Nanobody substitutions at the surface of a cupin domain

This site asks a binder to cover hydrophobic side chains while accommodating the acids, histidines and exposed backbone beside them. Burying a greasy surface is generally favorable, but stripping water from a polar group is costly unless a new partner replaces it. The target is a ChrR-like cupin domain-containing protein from Sphingomonadaceae, and the binder is a nanobody. All structures and binding effects here are computed rather than measured, and they may be mistaken.

Target sequence: MKHKDIFARDIEWIAGDEGVRFAQFLLDPNDAEESPAVILAKFEPGEEIHPHTHACNYLEYIVQGSQKVGKINFEAGDVRWAAAGTGYGPIKIGLEGCTVLIVFETASKSAPILLGKARGLAAAAQ

Starting nanobody: EVQVVESGGGLVQPGGSLRLSCAASGFTYPFSKYQIGWYRQAPGNQHERVAIITPYGDTDYPDSVKGRFTISRDNAKNTGYLQMNSLKSEDTAVYYCATWVYEGPFIQNDYWGQGTQVTVSS

Computed backbone of the complex, before any changes:
């Protein structure tokens, strides 16, 4: 396959918990485990994303809307980078929702690892 | 009704061993698809992850327990285990079992037991 065009109207959205729906795009579809993965995710207004971590580096770009982590507010155009193993959250989604583009270094290591029960867990240490 | 129940906690002397069990039932997905994790919390502290095991058998441990604790699973019995060896007083805590599935990078469902007390004291 030399290229693939995916138009917004044709995106197949997958529902997750915590008020998210998402689509995944692999940079190398021939290596589904080691490929970088790009996630386009839409979070419903007012949702709270529980603290978790991932086993690879990743970066989030806020496409639309807003989210808050602790006292730090993130809006469209903002970027947040996280090293593998860094805990992050809880994340409070703004009243207009939040659309993010997430780039994971390695698709197989994007699986979330719980840090603890959401209400009893502190925000990321780093 | 999904249930996750820990057992096997108790009082043990330093240097001793305990084996915790995490019995799961009522899941809508096969148990073999769930991640399993063990977490602990001492009074006044945050939850600390002490072991995880993937559906494929991959494991991860923080340095505080690496080499002393071993997580395992028996999917036929819907049970996870934590073998704790060379126990230290710092290991005293309530130990919780958690199970979760995910879709992409997002958790779908997570379930937690009520915890089992482990006390390491002479």
């Amino acid at each position: 396959m030399k290229h693939k065009d995916i138009f917004a109207r044709d995106i197949e959205w997958i529902a997750g918990d915590e008020g998210v729906r998402f689509a995944q795009f692999l940079l190398d579809p021939n290596d589904a485990e080691e490929s970088p993965a790009v996630i386009l995710a839409k979070f419903e207004p007012g949702e709270e994303i529980h603290p978790h971590t991932h086993a690879c580096n990743y970066l989030e770009y806020i496409v639309q809307g807003s989210q808050k982590v602790g006292k730090i507010n993130f809006e469209a155009g903002d970027v947040r980078w996280a090293a593998a193993g860094t805990g992050y959250g809880p994340i409070k989604i703004g009243l207009e929702g939040c659309t993010v583009l997430i780039v994971f270094e390695t698709a197989s290591k994007s699986a979330p690892i719980l840090l603890g029960k959401a209400r009893g867990l502190a925000a990321a240490a780093q | 009704e999904v249930q996750v129940v820990e057992s096997g906690g108790g009082l043990v002397q330093p240097g001793g061993s305990l084996r915790l069990s995490c019995a799961a039932s009522g899941f809508t997905y096969p148990f073999s698809k769930y991640q399993i994790g063990w977490y602990r919390q001492a009074p006044g502290n945050q939850h600390e992850r002490v072991a995880i095991i993937t559906p494929y058998g991959d494991t991860d441990y923080p340095d505080s327990v690496k080499g002393r604790f071993t997580i395992s699973r028996d999917n036929a019995k819907n049970t996870g285990y934590l073998q704790m060896n060379s126990l230290k007083s710092e290991d005293t805590a309530v130990y919780y079992c958690a199970t979760w599935v995910y879709e992409g990078p997002f958790i779908q469902n997570d379930y937690w037991g009520q915890g089992t007390q482990v006390t390491v004291s002479s």

Numbering runs sequentially along each chain, without an antibody scheme. In the starting design, the nanobody's third binding loop, CDR3, sets P105 and F106 against the target's strands, while framework residues Y39 and W112 meet a target loop around L114. Each mutant is built on and compared with the current lead, initially this starting design.

Mutant 1. Y102R, in CDR3, is predicted to associate less readily than the current lead. Tyrosine rests against target A111 and P112, whereas arginine only grazes A111. The pose shifts, and despite new hydrogen bonds elsewhere, binder F106 loses target F22 and I39.

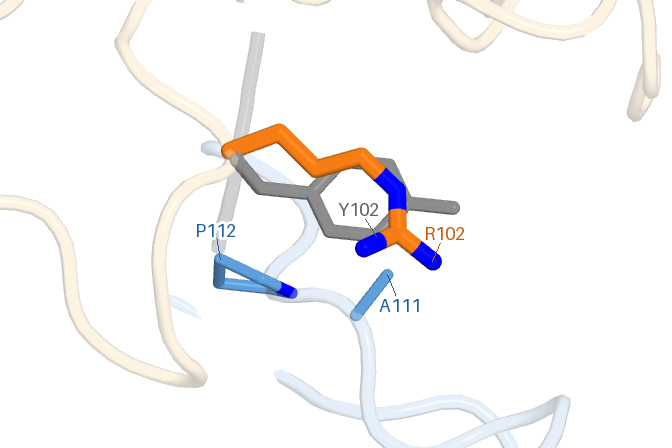
Y102R near target A111 and P112, with the old side chain gray, the new one orange and target residues blue. In every panel, a dashed line is a polar contact in that particular model; the description keeps to bonds found in a majority of the models.

Mutant 2. G104Q, in CDR3, greatly destabilizes the modelled complex. Glycine lightly brushes target F22, S110, A111 and P112, and glutamine yields no reliable pose. There is probably too little room for a long side chain.

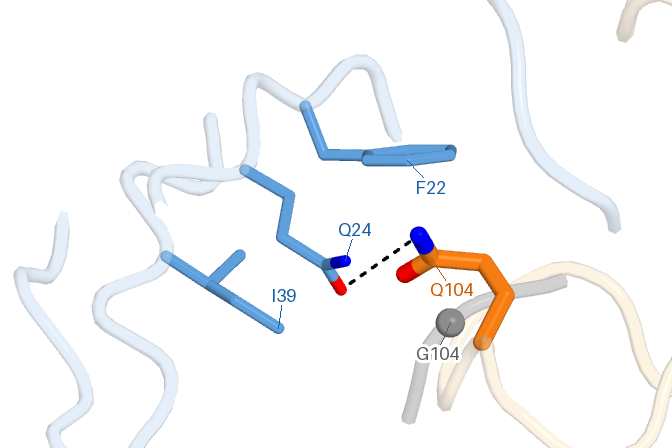
G104Q near target F22, Q24 and I39.

Mutant 3. The CDR3 pair W100K and F106M likely loses heavily on predicted binding. In the lead, W100 hydrogen-bonds to the backbone of target P112 and covers I113 and L114, while binder F106 sits among hydrophobic strand residues. No dependable pose remains, and either aromatic loss could be responsible.

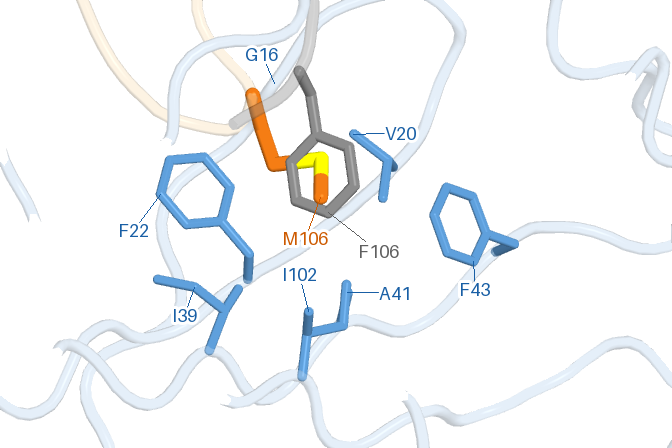
F106M among target V20, F22, I39, A41 and F43.

Mutant 4. I52E in CDR2, together with W100L, is expected to associate less readily. The nanobody adopts a different pose, in which position 52 trades packing against target I113 for a hydrogen bond to the G116 backbone. Leucine, smaller than tryptophan and lacking its ring NH, finds no lasting contact.

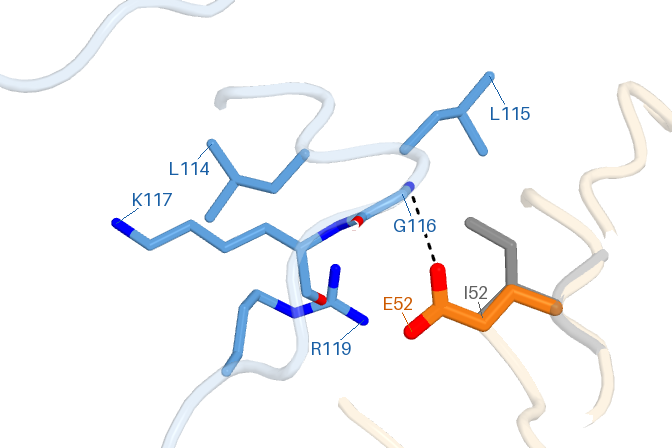
I52E near target L114, G116 and K117, with the old binder laid onto the new pose.

Mutant 5. Q108V, in CDR3, leaves the predicted stability of the complex about unchanged. Glutamine lies against target G16 and hydrogen-bonds to the D17 backbone, while valine merely skims G16. That bond apparently contributes little in this pose.

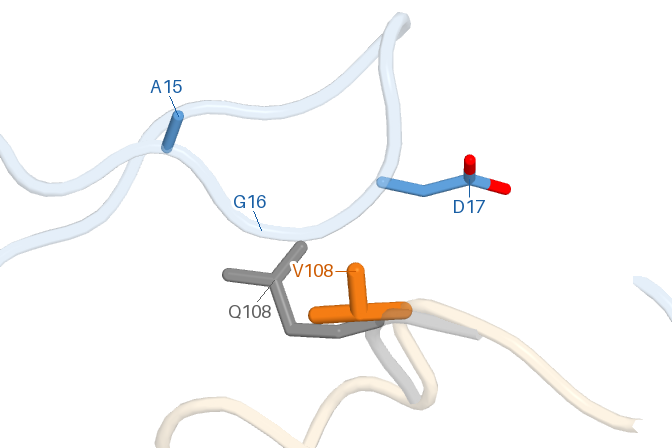
Q108V near target A15, G16 and D17.

Mutant 6. I107P, in CDR3, likely loses on computed binding. Proline keeps isoleucine's contacts with target P112 and L114, adding H52 and a backbone hydrogen bond with H50. However, binder E103 and F106 lose target F22, and binder Y102 loses target P112, suggesting that the rigid ring displaces its neighbors.

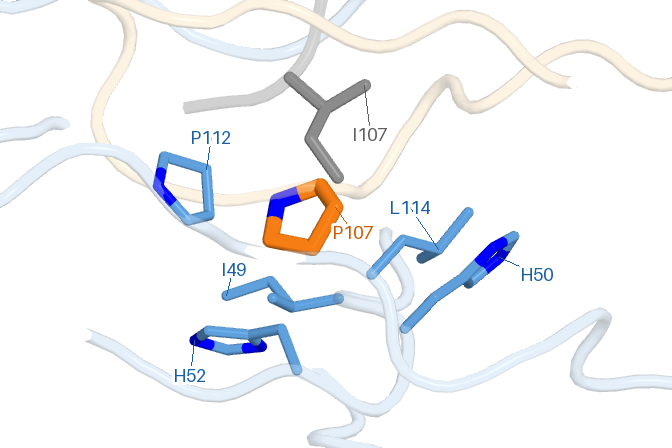
I107P near target H50, H52, P112 and L114.

Mutant 7. G104S with Q108S is predicted to associate more readily and becomes the current lead. In a shifted pose, S104 lies against target G16 and D17, and the binder's S108 backbone hydrogen-bonds to target D17 and H50. Binder I107 also pairs its backbone with that of H50, although some packing on the target loop is lost. Neither substitution can be credited alone.

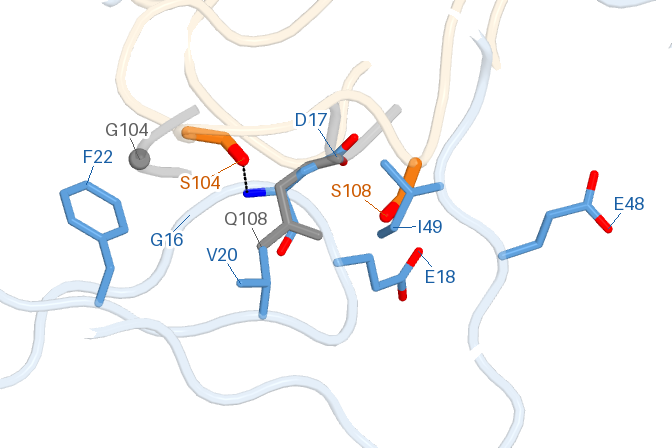
G104S and Q108S near target G16, D17 and F22, with the old binder laid onto the new pose.

Mutant 8. Y102G sharply destabilizes the predicted complex. The ring that leaned on target A111 is gone, and no trustworthy pose emerges. Since arginine also fared worse here, tyrosine may both provide packing and help shape CDR3.

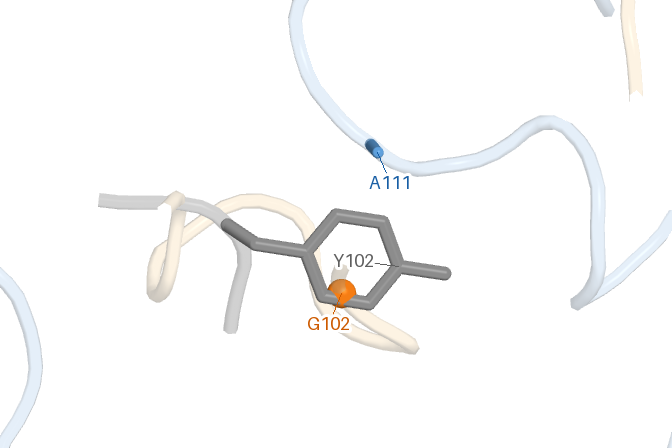
Y102G beside target A111.

Mutant 9. Q35F, in CDR1, likely loses by a wide margin on predicted binding. Glutamine hydrogen-bonds to the backbone of target P112. Phenylalanine is bulkier and cannot make that bond, which may explain why its pose is uncertain.

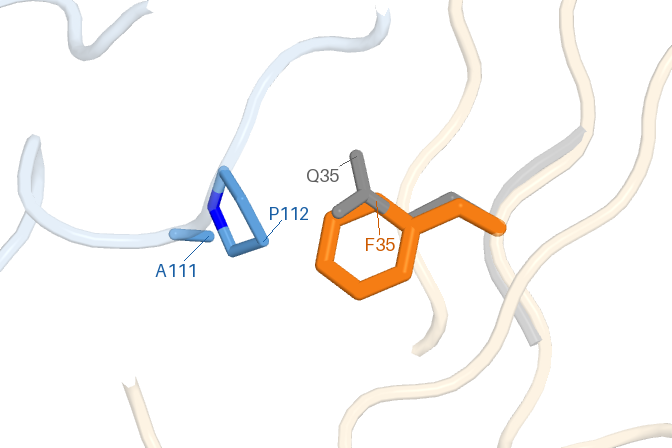
Q35F near target A111 and P112, overlaid on the earlier pose.

Mutant 10. W100F is expected to associate far less readily. Phenylalanine remains aromatic but lacks the NH that tryptophan offers to target P112, and no reliable pose results. This isolated substitution suggests that the hydrogen bond, the larger ring over I113 and L114, or both are important.

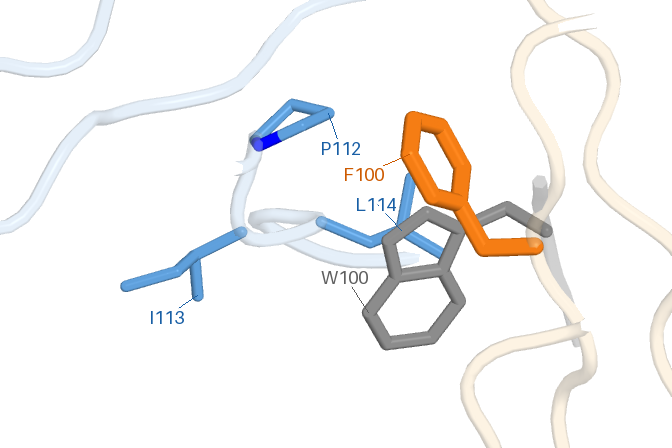
W100F near target P112, I113 and L114, overlaid on the earlier pose.

Mutant 11. V101R, in CDR3, stabilizes the modelled complex and is carried forward. Valine simply rests against target D17, whereas arginine hydrogen-bonds to the backbone of A15 and G16. Its length and donor groups plausibly suit this exposed strand. Binder F106 also gains target A41, while binder Y29 and N109 give up hydrogen bonds.

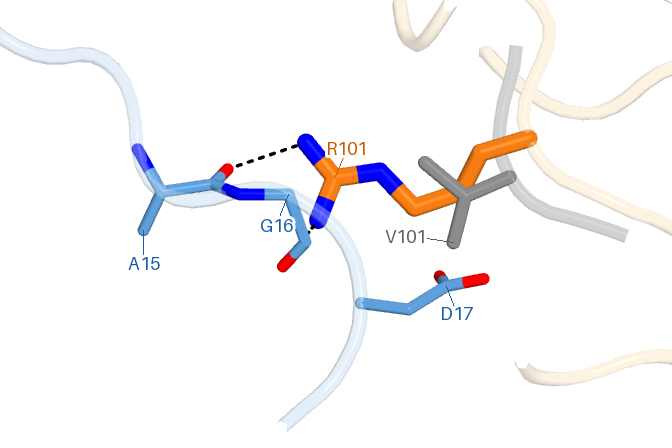
V101R near target A15, G16 and D17.

Mutant 12. S108N likely ties on predicted binding, so serine stays. Asparagine exchanges serine's contacts with target D17 for hydrogen bonds to E47 and the E18 backbone, plus packing against I49. Binder N109 also loses a bond to D17, so gains and losses may cancel.

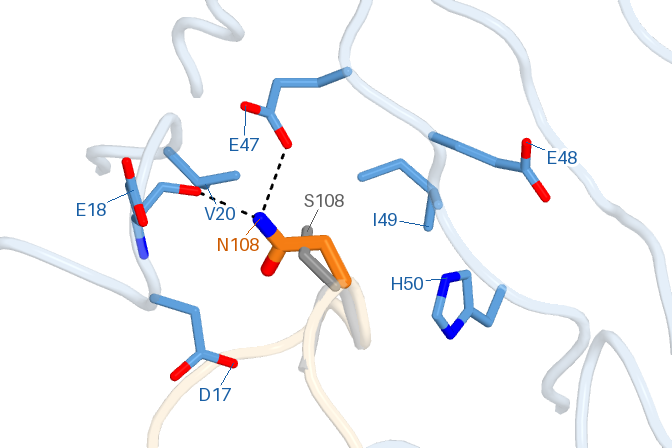
S108N near target D17, E18, E47 and I49.

Mutant 13. W100F with D110E, both in CDR3, is predicted to associate far less readily. The lead's D110 hydrogen-bonds to target H50 and touches L114, but the mutant has no dependable pose to compare. W100F was very damaging alone, so this says little about glutamate.

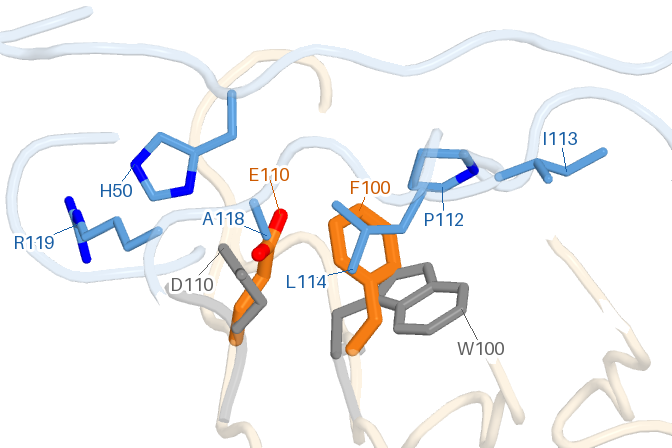
W100F and D110E near target H50, P112 and L114, overlaid on the earlier pose.

Mutant 14. S108Q stabilizes the computed complex, returning the starting residue to the current lead. Like asparagine, glutamine bonds to target E47 and the E18 backbone, but it also stays against D17, and its own backbone bonds to H50. Its extra methylene may provide the necessary reach in this pose. Binder R101 gains a salt bridge with target D17.

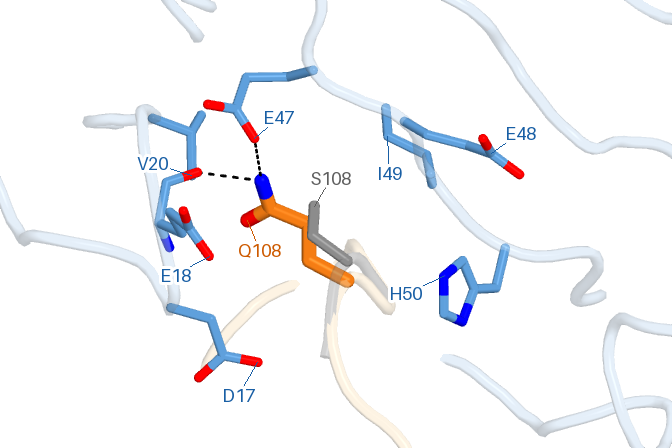
S108Q near target D17, E18, E47 and H50.

Mutant 15. I52L with D110R likely loses heavily on modelled binding. In the lead, I52 touches target I113 and D110 bonds to target H50, while the mutant cannot be placed with confidence. Reversing the charge beside histidine is a plausible cause, though leucine's different branching could contribute.

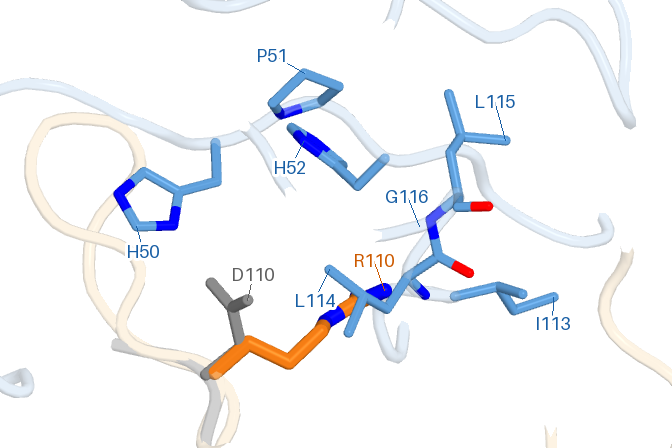
D110R near target H50, H52 and L114, overlaid on the earlier pose.

Mutant 16. S104A with D110E is expected to associate more readily and becomes the current lead. Alanine sits against target F22, as serine does in the preceding lead. Glutamate keeps aspartate's hydrogen bond to target H50 and its contact with L114, and now also lies against H50. Elsewhere, binder H47 and P105 gain hydrogen bonds to target K117 and H54, respectively. The benefit belongs to the pair.

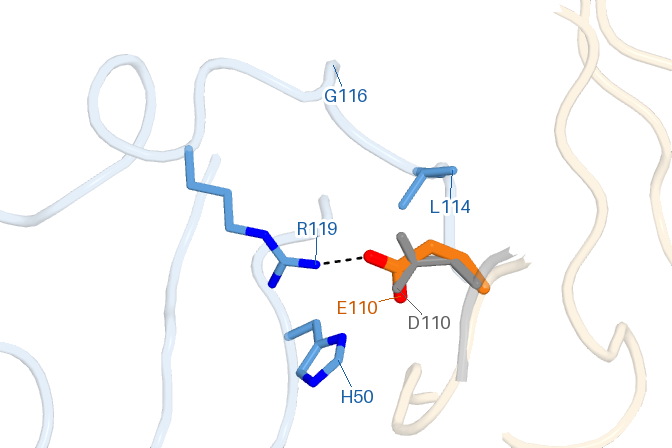
D110E near target H50, L114, G116 and R119.

Mutant 17. A104S with Q108S greatly destabilizes the predicted complex. S104 only brushes target F22 and P112. Binder S108 scarcely reaches target D17 and loses glutamine's bonds to E18, E47 and H50, and the salt bridge from binder R101 disappears. The serines favored in mutant 7 thus fare poorly against this lead, a reminder that outcomes depend on the design being changed.

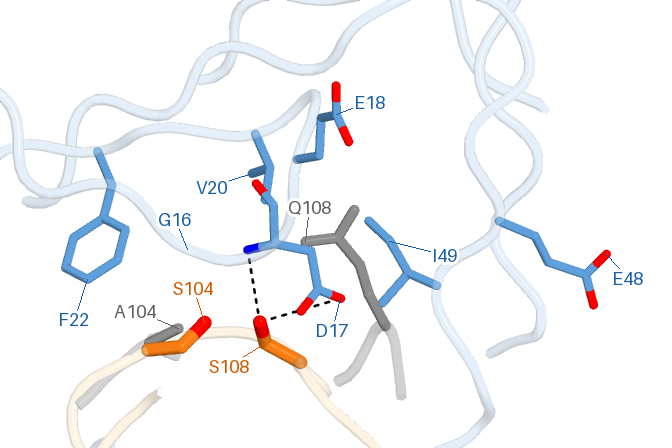
A104S and Q108S near target D17, E18, F22 and I49.

Mutant 18. E110T likely loses on predicted binding. Threonine still touches target H50 and L114 but drops the hydrogen bond to H50, which both aspartate and glutamate make. Binder R101 also loses target G16. A carboxylate appears to suit this histidine better than a short hydroxyl side chain does.

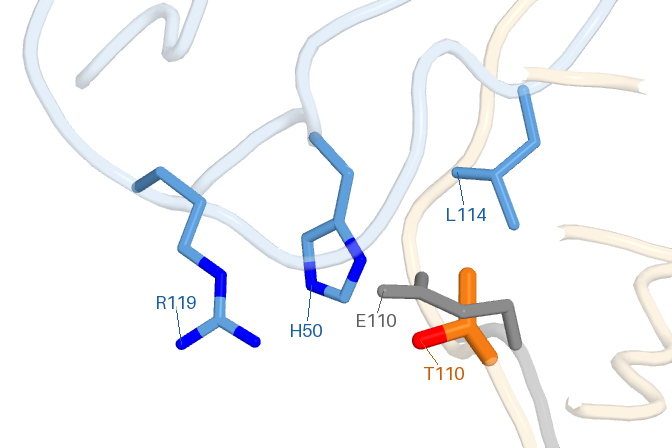
E110T near target H50, L114 and R119.

The best design is mutant 16, which differs from the start by V101R, G104A and D110E. It is predicted to bind far better than the starting nanobody, and its interface is modelled with confidence.

Final nanobody: EVQVVESGGGLVQPGGSLRLSCAASGFTYPFSKYQIGWYRQAPGNQHERVAIITPYGDTDYPDSVKGRFTISRDNAKNTGYLQMNSLKSEDTAVYYCATWRYEAPFIQNEYWGQGTQVTVSS

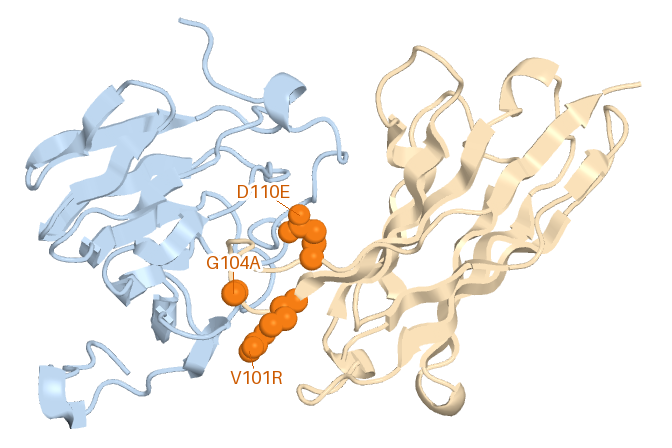
The whole final complex, with the target pale blue, the binder pale orange and side chains that differ from the start as orange spheres.

The predictions favor a hydrophobic center with well-matched polar edges. Binder P105 and F106 cover the strands around target F22, while binder Y39, W100, I107 and W112 gather around target L114. Tryptophan at binder position 100 and glutamine at 35 supply hydrogen bonds to the target's P112 backbone, and tyrosine is preferred at binder position 102. At the edges, the models favor arginine at 101 for target A15 through D17, glutamine at 108 for target E18 and E47, and an acid at 110 for target H50.

Binder position 104 is best kept small. The predictions argue against shrinking W100, removing the Y102 ring, placing phenylalanine at 35 or proline at 107, and giving up the carboxylate at 110. New hydrogen bonds appear to offer little when they come at the cost of pulling F106 away from its hydrophobic patch.